A nanobody against the flagellar brake protein YcgR

The starting design is a 121-residue nanobody that sits with all three CDR loops against a patch of strands and loops on YcgR from Thauera aminoaromatica. All structures and binding effects described here are computed, not measured.

Target sequence: MAELSTPSPASPAPLDGGRGDELEKFTLRGARQILQLLQDLITHRGLITAHTGGGHSFMTAVLKVDEERGRVVLDPSPDPQANRRALAAPRLTCVTQLDGIRIQFPLVGLGEGQDKGRPALFAPLPAEMLRLQRREFYRLQVPLAHELSCLLKAEDLARKPVEVSARVIDIGAGGVAVVVPTGAAEFVIGGTLPACRLALPDGEPIELDLEVRNLNRQTQRNGTEQLRVGLRFAALPRAADTRIQRYIFKTERALNAKARGGL

Starting nanobody: QVQLVESGGGMVQPGGSLRLSCAASGFTFSSYAMSWVRRAPGKGPEWVSYISPLGGSTSYADSVKGRFTISRDNAKNTLYLQMNSLKPEDTALYYCARDLDYWESGTFDIWGQGTQVTVSS

This is the structural model for those sequences.
């Protein structure tokens, strides 16, 4: 089996830009704070996934902060094509973790050159860096066998009420993502879906209000079109939160037990 | 226990080639830059070559540029030095070293025992 068979948690993907308001309280913008966090990544030897767009990424590391020139120095990829994609990208979205804290930051203006005779990539210091505890960014990918669904109380094109049973594809502390057939209902970013029902395996469905945060049209391999709808929990009762966290915890333990057995 | 173990040294005639290996254990190899350092008889240590943690950046001392190639296999926790067109001046004990300071040469915290390279007629 190729190295791709080595089990690991899903690689950190960038957090959706449509969640900008929710993430503001975790965003560092002070120059001193940013320098300190970058220095912590250097000291702890953090490995970084740099996303260049189009589904492409490469591994890198912050080698140095050049305070005099106001820039970061990155380890180039040994793959020249990855370096070319990075240099052509309008920005890199860098994602890493430090002691269970997710760190994400943009780099713009990436260039290549040498630092004291050593090839390197350079960019101006980021204007912001995101620091999140695992709970704030983690989304459990729901196993298909669980058949989790959410009954959405939405509207059709004529603004008439419709109920749509949507498959839940991921779930976290702050919301779910679901898929529905294209055209099943009309969704508006920022719109509220009151009194939806989330079906968990153990117990009665949870009644909750959802807010539409993002929409993404997808075409399946068989040509079927569907809509991925990102939904935030608008107000989540404590009992419902407890059930959701219990489901996530139990499912993670079950998936981790299978992964350890496969190692 | 952090360890670096070099191998692949030996005797070779001028113009010959050798490939050195360094097996790393006890630490996350891919998180560290690595260097080769050599010590010729009667002389102090001389930095030879550097490779960045993920292998995208390499550099060489002027005396070995074009003849030596540093590489790493992070999946096997192994550092390499391919030495071609060897000269008598390359005779030395070769060490692999864990490099703590990317931009300042000579900041090494862990060394191997070294492997001897002898180039003579």
């Amino acid at each position: 089996m190729a190295e791709l068979s080595t089990p690991s948690p899903a690689s950190p993907a960038p957090l959706d830009g449509g969640r900008g308001d929710e993430l503001e309280k975790f965003t560092l913008r002070g120059a001193r704070q940013i320098l300190q966090l970058l220095q912590d990544l250097i000291t702890h030897r953090g490995l970084i996934t740099a996303h260049t767009g189009g589904g492409h990424s490469f591994m890198t590391a912050v080698l140095k902060v050049d305070e005099e020139r106001g820039r970061v120095v990155l380890d180039p990829s040994p793959d020249p094509q990855a370096n070319r994609r990075a240099l052509a990208a309008p920005r890199l979205t860098c994602v890493t973790q430090l002691d269970g804290i997710r760190i994400q930051f943009p780099l713009v203006g990436l260039g290549e050159g040498q630092d004291k005779g050593r090839p390197a990539l350079f960019a101006p210091l980021p204007a912001e860096m995101l620091r999140l505890q695992r709970r704030e960014f983690y989304r459990l990918q729901v196993p298909l066998a669980h058949e989790l669904s959410c009954l959405l109380k939405a509207e059709d094109l004529a603004r008439k009420p419709v109920e749509v049973s949507a498959r839940v594809i991921d779930i976290g502390a702050g919301g779910v993502a679901v898929v529905v057939p294209t055209g099943a209902a009309e969704f508006v970013i920022g719109g509220t879906l009151p009194a939806c029902r989330l079906a968990l395996p153990d117990g009665e469905p949870i009644e909750l209000d959802l807010e539409v945060r993002n929409l993404n049209r997808q075409t399946q391999r068989n040509g079927t079109e569907q809509l991925r709808v990102g939904l935030r929990f608008a107000a989540l009762p404590r009992a419902a939160d407890t059930r959701i966290q219990r489901y996530i915890f139990k499912t993670e333990r079950a998936l981790n037990a299978k992964a350890r057995g496969g190692l | 226990q952090v360890q670096l173990v070099e191998s692949g040294g030996g005797m070779v005639q001028p113009g010959g080639s050798l490939r050195l290996s360094c097996a790393a254990s006890g630490f996350t190899f891919s998180s560290y830059a690595m260097s080769w350092v050599r010590r010729a008889p009667g002389k102090g240590p001389e930095w030879v070559s550097y490779i960045s943690p993920l292998g995208g950046s390499t550099s060489y001392a002027d005396s070995v540029k074009g003849r030596f190639t540093i590489s790493r296999d992070n999946a096997k926790n192994t550092l390499y030095l391919q030495m071609n067109s060897l000269k008598p001046e390359d005779t030395a004990l070769y060490y692999c070293a864990r490099d703590l300071d990317y931009w300042e040469s000579g900041t090494f915290d862990i060394w191997g025992q070294g492997t001897q390279v002898t180039v003579s007629s």

Numbering runs sequentially along each chain, without an antibody scheme. In CDR1, S31 and Y32 rest against target R45. In CDR2, S52 hydrogen-bonds to target D75, L54 lies against target L47, M59 and T60, and Y50 and S59 meet target R118. CDR3 makes backbone hydrogen bonds to both arginines and places W103 against target K64. Each step mutates the nanobody and is compared with the best design so far.

The first step combines S52N and G56V. S52 bonds to target D75, while G56 grazes the target loop from D75 to P78. Predicted affinity decreases sharply, and both mutations are dropped. No reliable bound pose emerges. Larger side chains may crowd this CDR2 turn, or the turn may need glycine's backbone freedom.

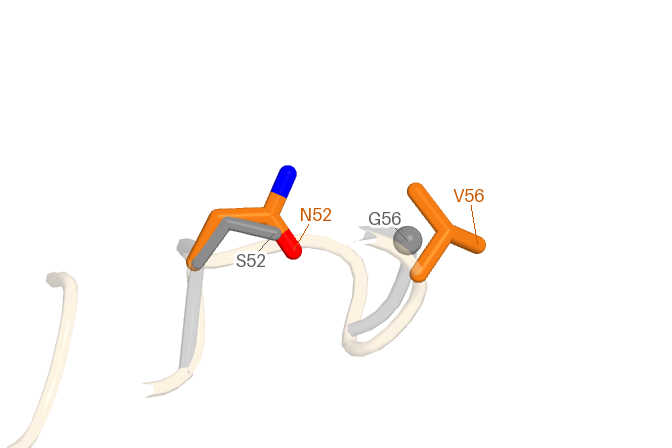
S52N and G56V are shown in the close-up colours of gray for old side chains, orange for new ones and blue for target residues, though none is near enough to draw here. The close-ups each come from a single predicted structure, whose polar contacts are dashed; a bond that most other predictions lack is treated as absent in the text.

The next step pairs Y50T with F108M. Y50 leans on target R118, whereas F108 has no lasting target contact. The predicted effect is positive, and both are carried forward. T50 only brushes target R118, but binder S59 now packs against that arginine, and binder W103 reaches target L63. The smaller residue at position 50 may let its neighbours settle differently, though neither mutation is tested alone.

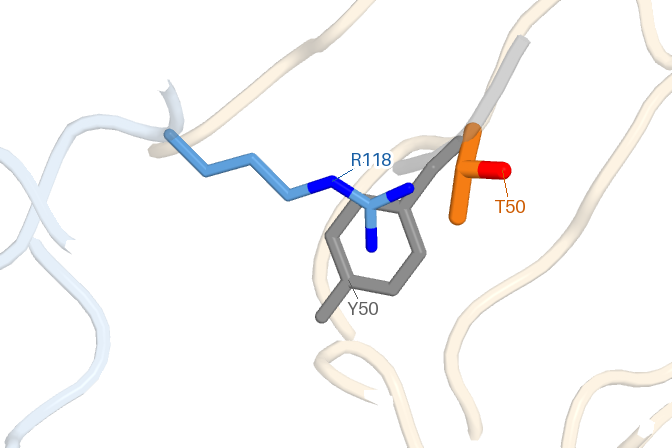
Y50T is shown with target R118.

T107R and M108F then alter two CDR3 residues that make no steady contact with YcgR. The pair is predicted to diminish binding and is set aside. The new side chains do not engage the target either, so contacts leave the loss unexplained.

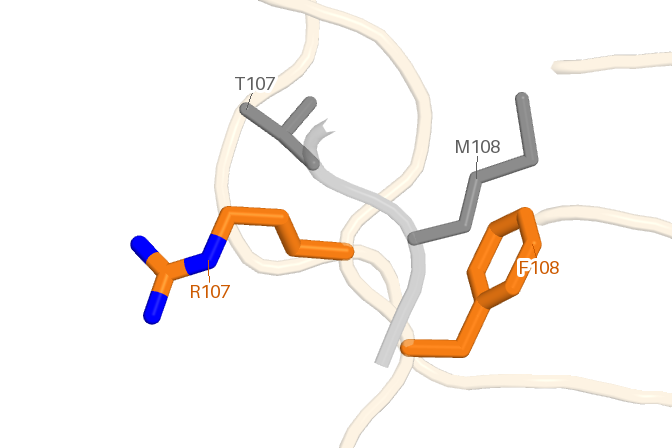
T107R and M108F are shown on the nanobody.

S31T and Y102L come next. S31 touches target R45, and Y102 meets target R118 through packing and a backbone hydrogen bond. The predicted effect is strongly negative, and neither is kept. T31 adds contact with target L47 and L102 preserves the links to target R118, but binder P53, L54 and W103 lose their packing on target L63, D75 and V73, respectively. The cost may lie in this wider shift.

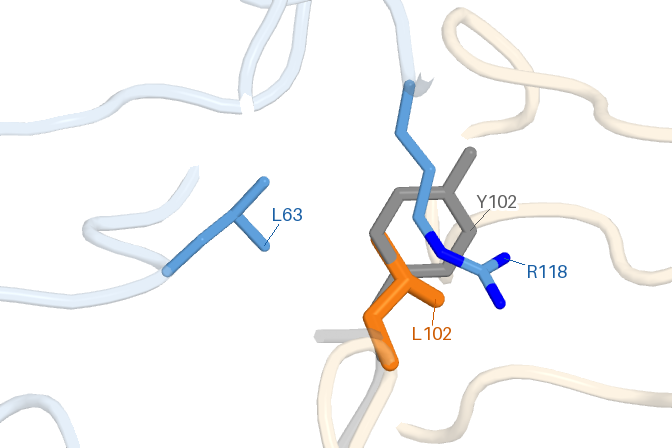
Y102L is shown with target L63 and R118.

Another step joins S31T to T50Y, changing the serine beside target R45 and the threonine that skims target R118. Predicted affinity decreases, leaving the best design so far unchanged. T31 again reaches target L47. Y50 packs against target R118 and binder D101 forms a salt bridge to it, but binder S59 loses its hold on that arginine. The tyrosine may draw the arginine away from the serine.

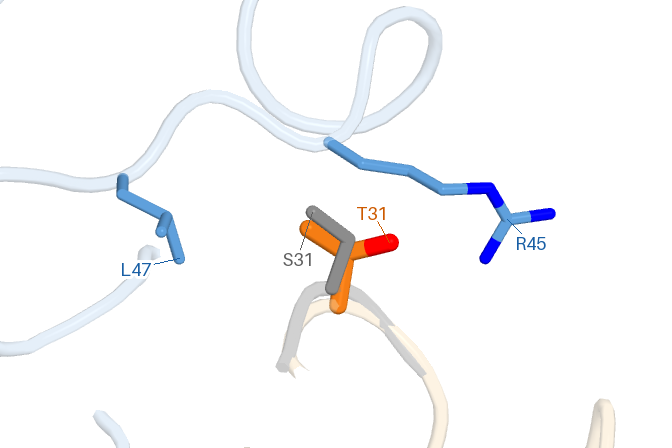
S31T is shown with target R45 and L47.

S31T is then combined with S59D. S31 lies against target R45, while S59 touches and hydrogen-bonds to target R118. This combination is predicted to boost binding, and both mutations stay. T31 contacts target R45 and L47 and gains a backbone hydrogen bond to the former, while D59 forms a salt bridge with target R118. Threonine's extra methyl group suits a neighbouring leucine, and a carboxylate complements arginine, so either could contribute.

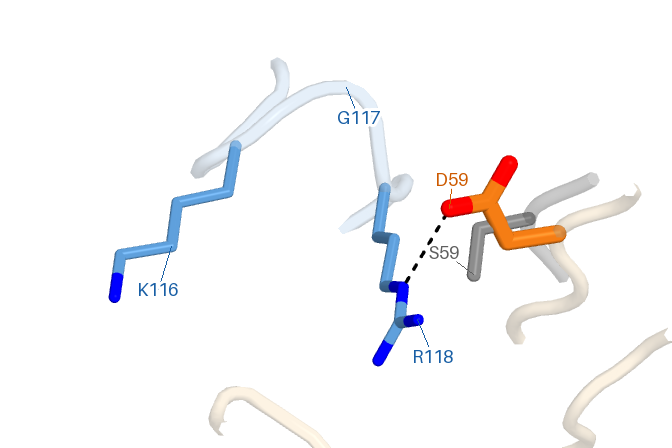
S59D is shown with target K116, G117 and R118.

The following step makes T50Y, D99E, L100P and T107R. T50 grazes target R118, L100 has a backbone hydrogen bond to target R45, and D99 and T107 lack stable target contacts. The predicted effect is negative, and the set is discarded. P100 preserves the backbone bond, and R107 finds no steady target partner. Y50 packs against target R118 and E99 forms a salt bridge to it, but binder D59 loses its own bridge and binder Y102 lets go of the arginine. The new partners seem to displace the old ones.

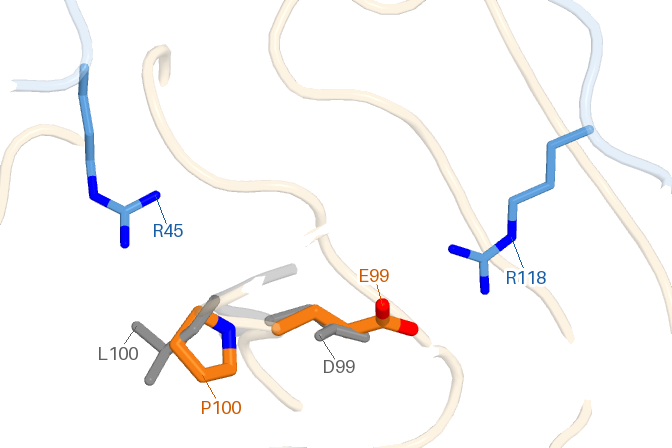
L100P and D99E are shown with target R45 and R118.

T50Y, T58I and Y102L are tried together. T50 and T58 lightly touch target R118 and P119, respectively, and Y102 packs and bonds with target R118. Predicted affinity decreases steeply, so none is retained. The complex cannot be modelled with confidence, leaving no contacts to explain the loss.

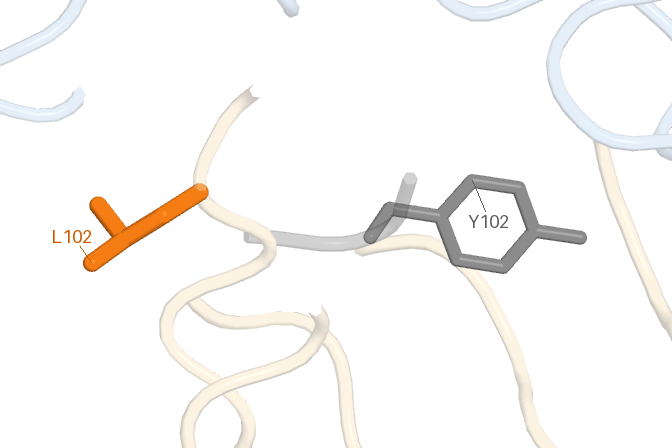
Y102L is shown with the earlier nanobody overlaid on the new pose.

D59S and E104D change two residues that form salt bridges, D59 with target R118 and E104 with target K116. Predicted affinity is essentially unchanged, and the best design so far stands. S59 hydrogen-bonds to target R118, while the shorter D104 scarcely reaches target K64 or K116. Neither bridge appears essential here, although a new contact between binder Y102 and target L63 may compensate.

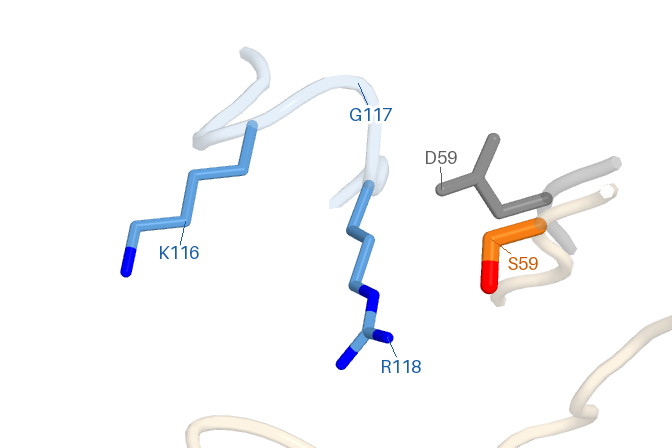
D59S is shown with target K116, G117 and R118.

Next come T50Y, T58K, L100I and M108F. T50 and T58 skim target R118 and P119, L100 has its backbone bond to target R45, and M108 has no steady target partner. The predicted effect is about neutral, and the set is not adopted. Y50 packs against target R118, while the other three behave like their predecessors. Binder Y102 leaves that arginine for target L63, K64 and D115, and binder W103 loses target L63. These gains and losses plausibly cancel.

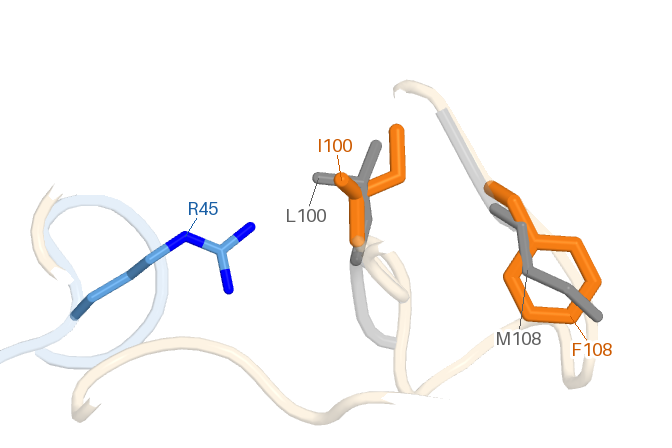
L100I and M108F are shown with target R45.

A further step combines T50Y, Y102L, T107R and M108F. Of the old residues, Y102 holds target R118, T50 brushes it, and the other two make no lasting target contact. Predicted affinity increases, and all four enter the best design so far. L102 now nestles against target I42 and L63, a hydrophobic patch suited to leucine. Y50 packs against target R118, binder W103 gains hydrogen bonds to target D115 and R118, and binder G56 gains a backbone bond to target D75. R107 and F108 remain off the interface. Each mutation has appeared in an unfavourable combination, so the gain probably depends on a joint rearrangement of CDR3.

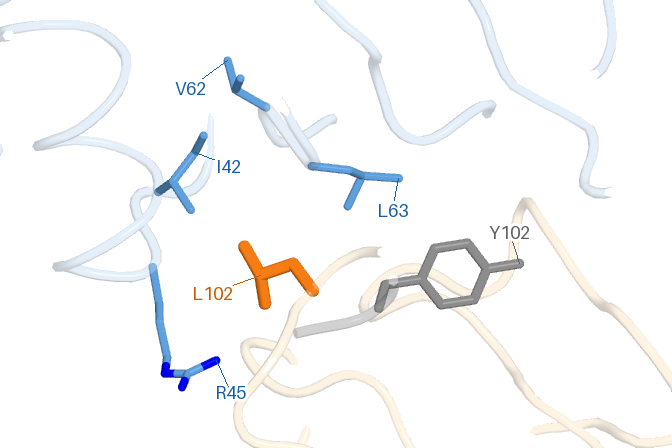
Y102L is shown with target I42, R45, V62 and L63, with the earlier nanobody overlaid on the new pose.

A33D and E104D follow. A33 has no steady target contact, and E104 now forms a salt bridge with target K64. The pair is predicted to diminish binding greatly and is rejected. No dependable pose is found. Because E104D was tolerated earlier alongside D59S, a poorly accommodated charge at position 33 is a plausible cause, but glutamate's reach may matter more in the present arrangement.

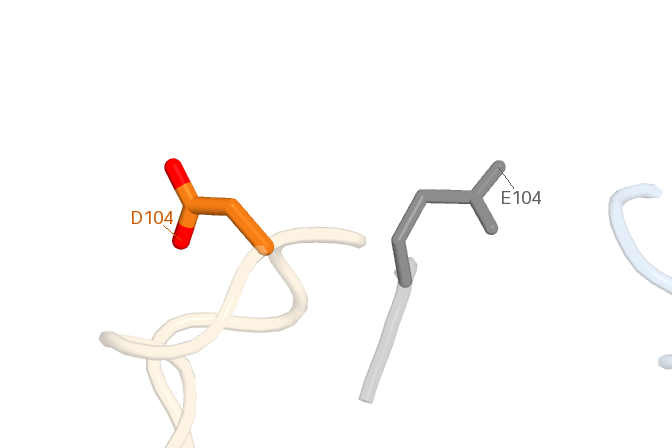
E104D is shown with the earlier nanobody overlaid on the new pose.

S52A, L102Y and E104D alter residues that engage target D75, the target I42 and L63 patch, and target K64, respectively. The predicted effect is strongly negative, and all three are dropped. The binding pose becomes uncertain. Removing a hydroxyl, enlarging the leucine and shortening the acid could each disturb a contact, and their effects cannot be separated.

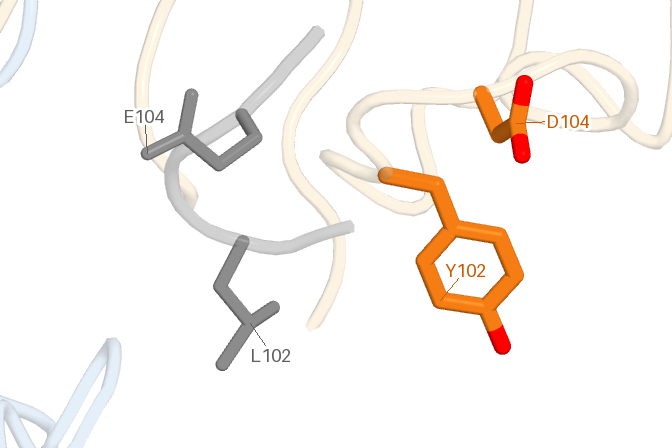
L102Y and E104D are shown with the earlier nanobody overlaid on the new pose.

T58K is then paired with S105T. T58 grazes target R118 and P119, and S105 hydrogen-bonds to target R118. Together they are predicted to boost binding, and both are kept. K58 only brushes target P119, and T105 retains the hydrogen bond. The contacts do not explain the gain, though the branched threonine might steady the loop.

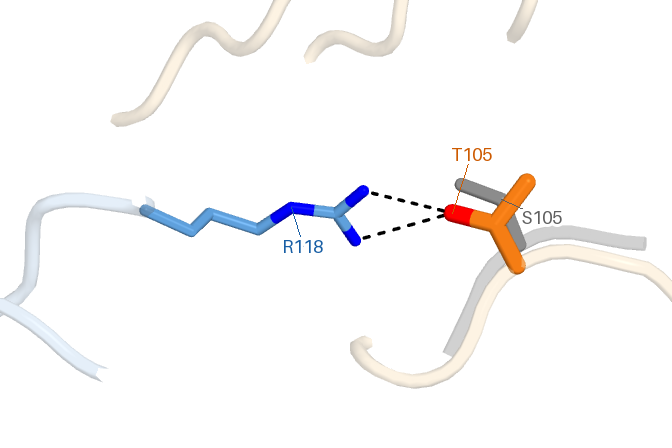
S105T is shown with target R118.

The best design overall carries S31T, T58K, S59D, Y102L, S105T and T107R, and its predicted binding is far better than that of the start, with a confidently modelled interface.

Final nanobody: QVQLVESGGGMVQPGGSLRLSCAASGFTFSTYAMSWVRRAPGKGPEWVSYISPLGGSKDYADSVKGRFTISRDNAKNTLYLQMNSLKPEDTALYYCARDLDLWETGRFDIWGQGTQVTVSS

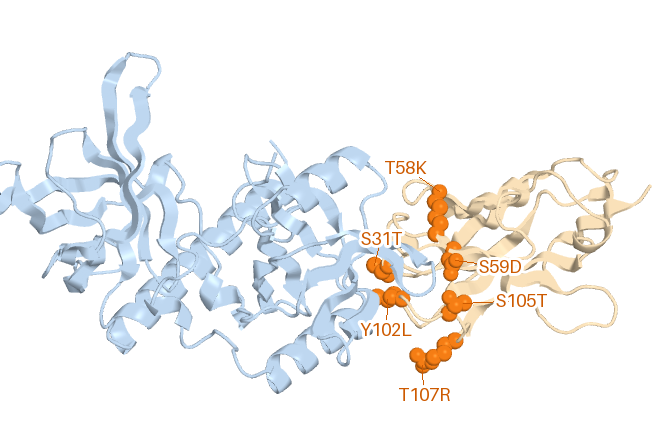
The final complex is shown with YcgR in pale blue, the nanobody in pale orange and the side chains that differ from the start as orange spheres.

The predictions favor a binder that surrounds target R118 with compatible partners: an aromatic ring at position 50, an acid at 59, a backbone hydrogen bond at 103 and a small hydroxyl side chain at 105. Hydrophobic packing comes from binder L54 on target L47 and M59, binder L102 on target I42 and L63, and the broad ring of binder W103 across target L63, K64, V73 and A120. Binder T31, Y32 and L100 hold target R45, and binder E104 pairs with target K64.

They also favor keeping binder S52 and G56, small residues that hydrogen-bond to target D75. On the evidence of combined mutations, the changes to avoid are adding bulk to that turn, removing its serine hydroxyl, placing an acid at binder position 33 and introducing partners that displace others from target R118. The choice between tyrosine and a smaller side chain at binder positions 50 and 102 depends on the surrounding residues and is best judged together with them.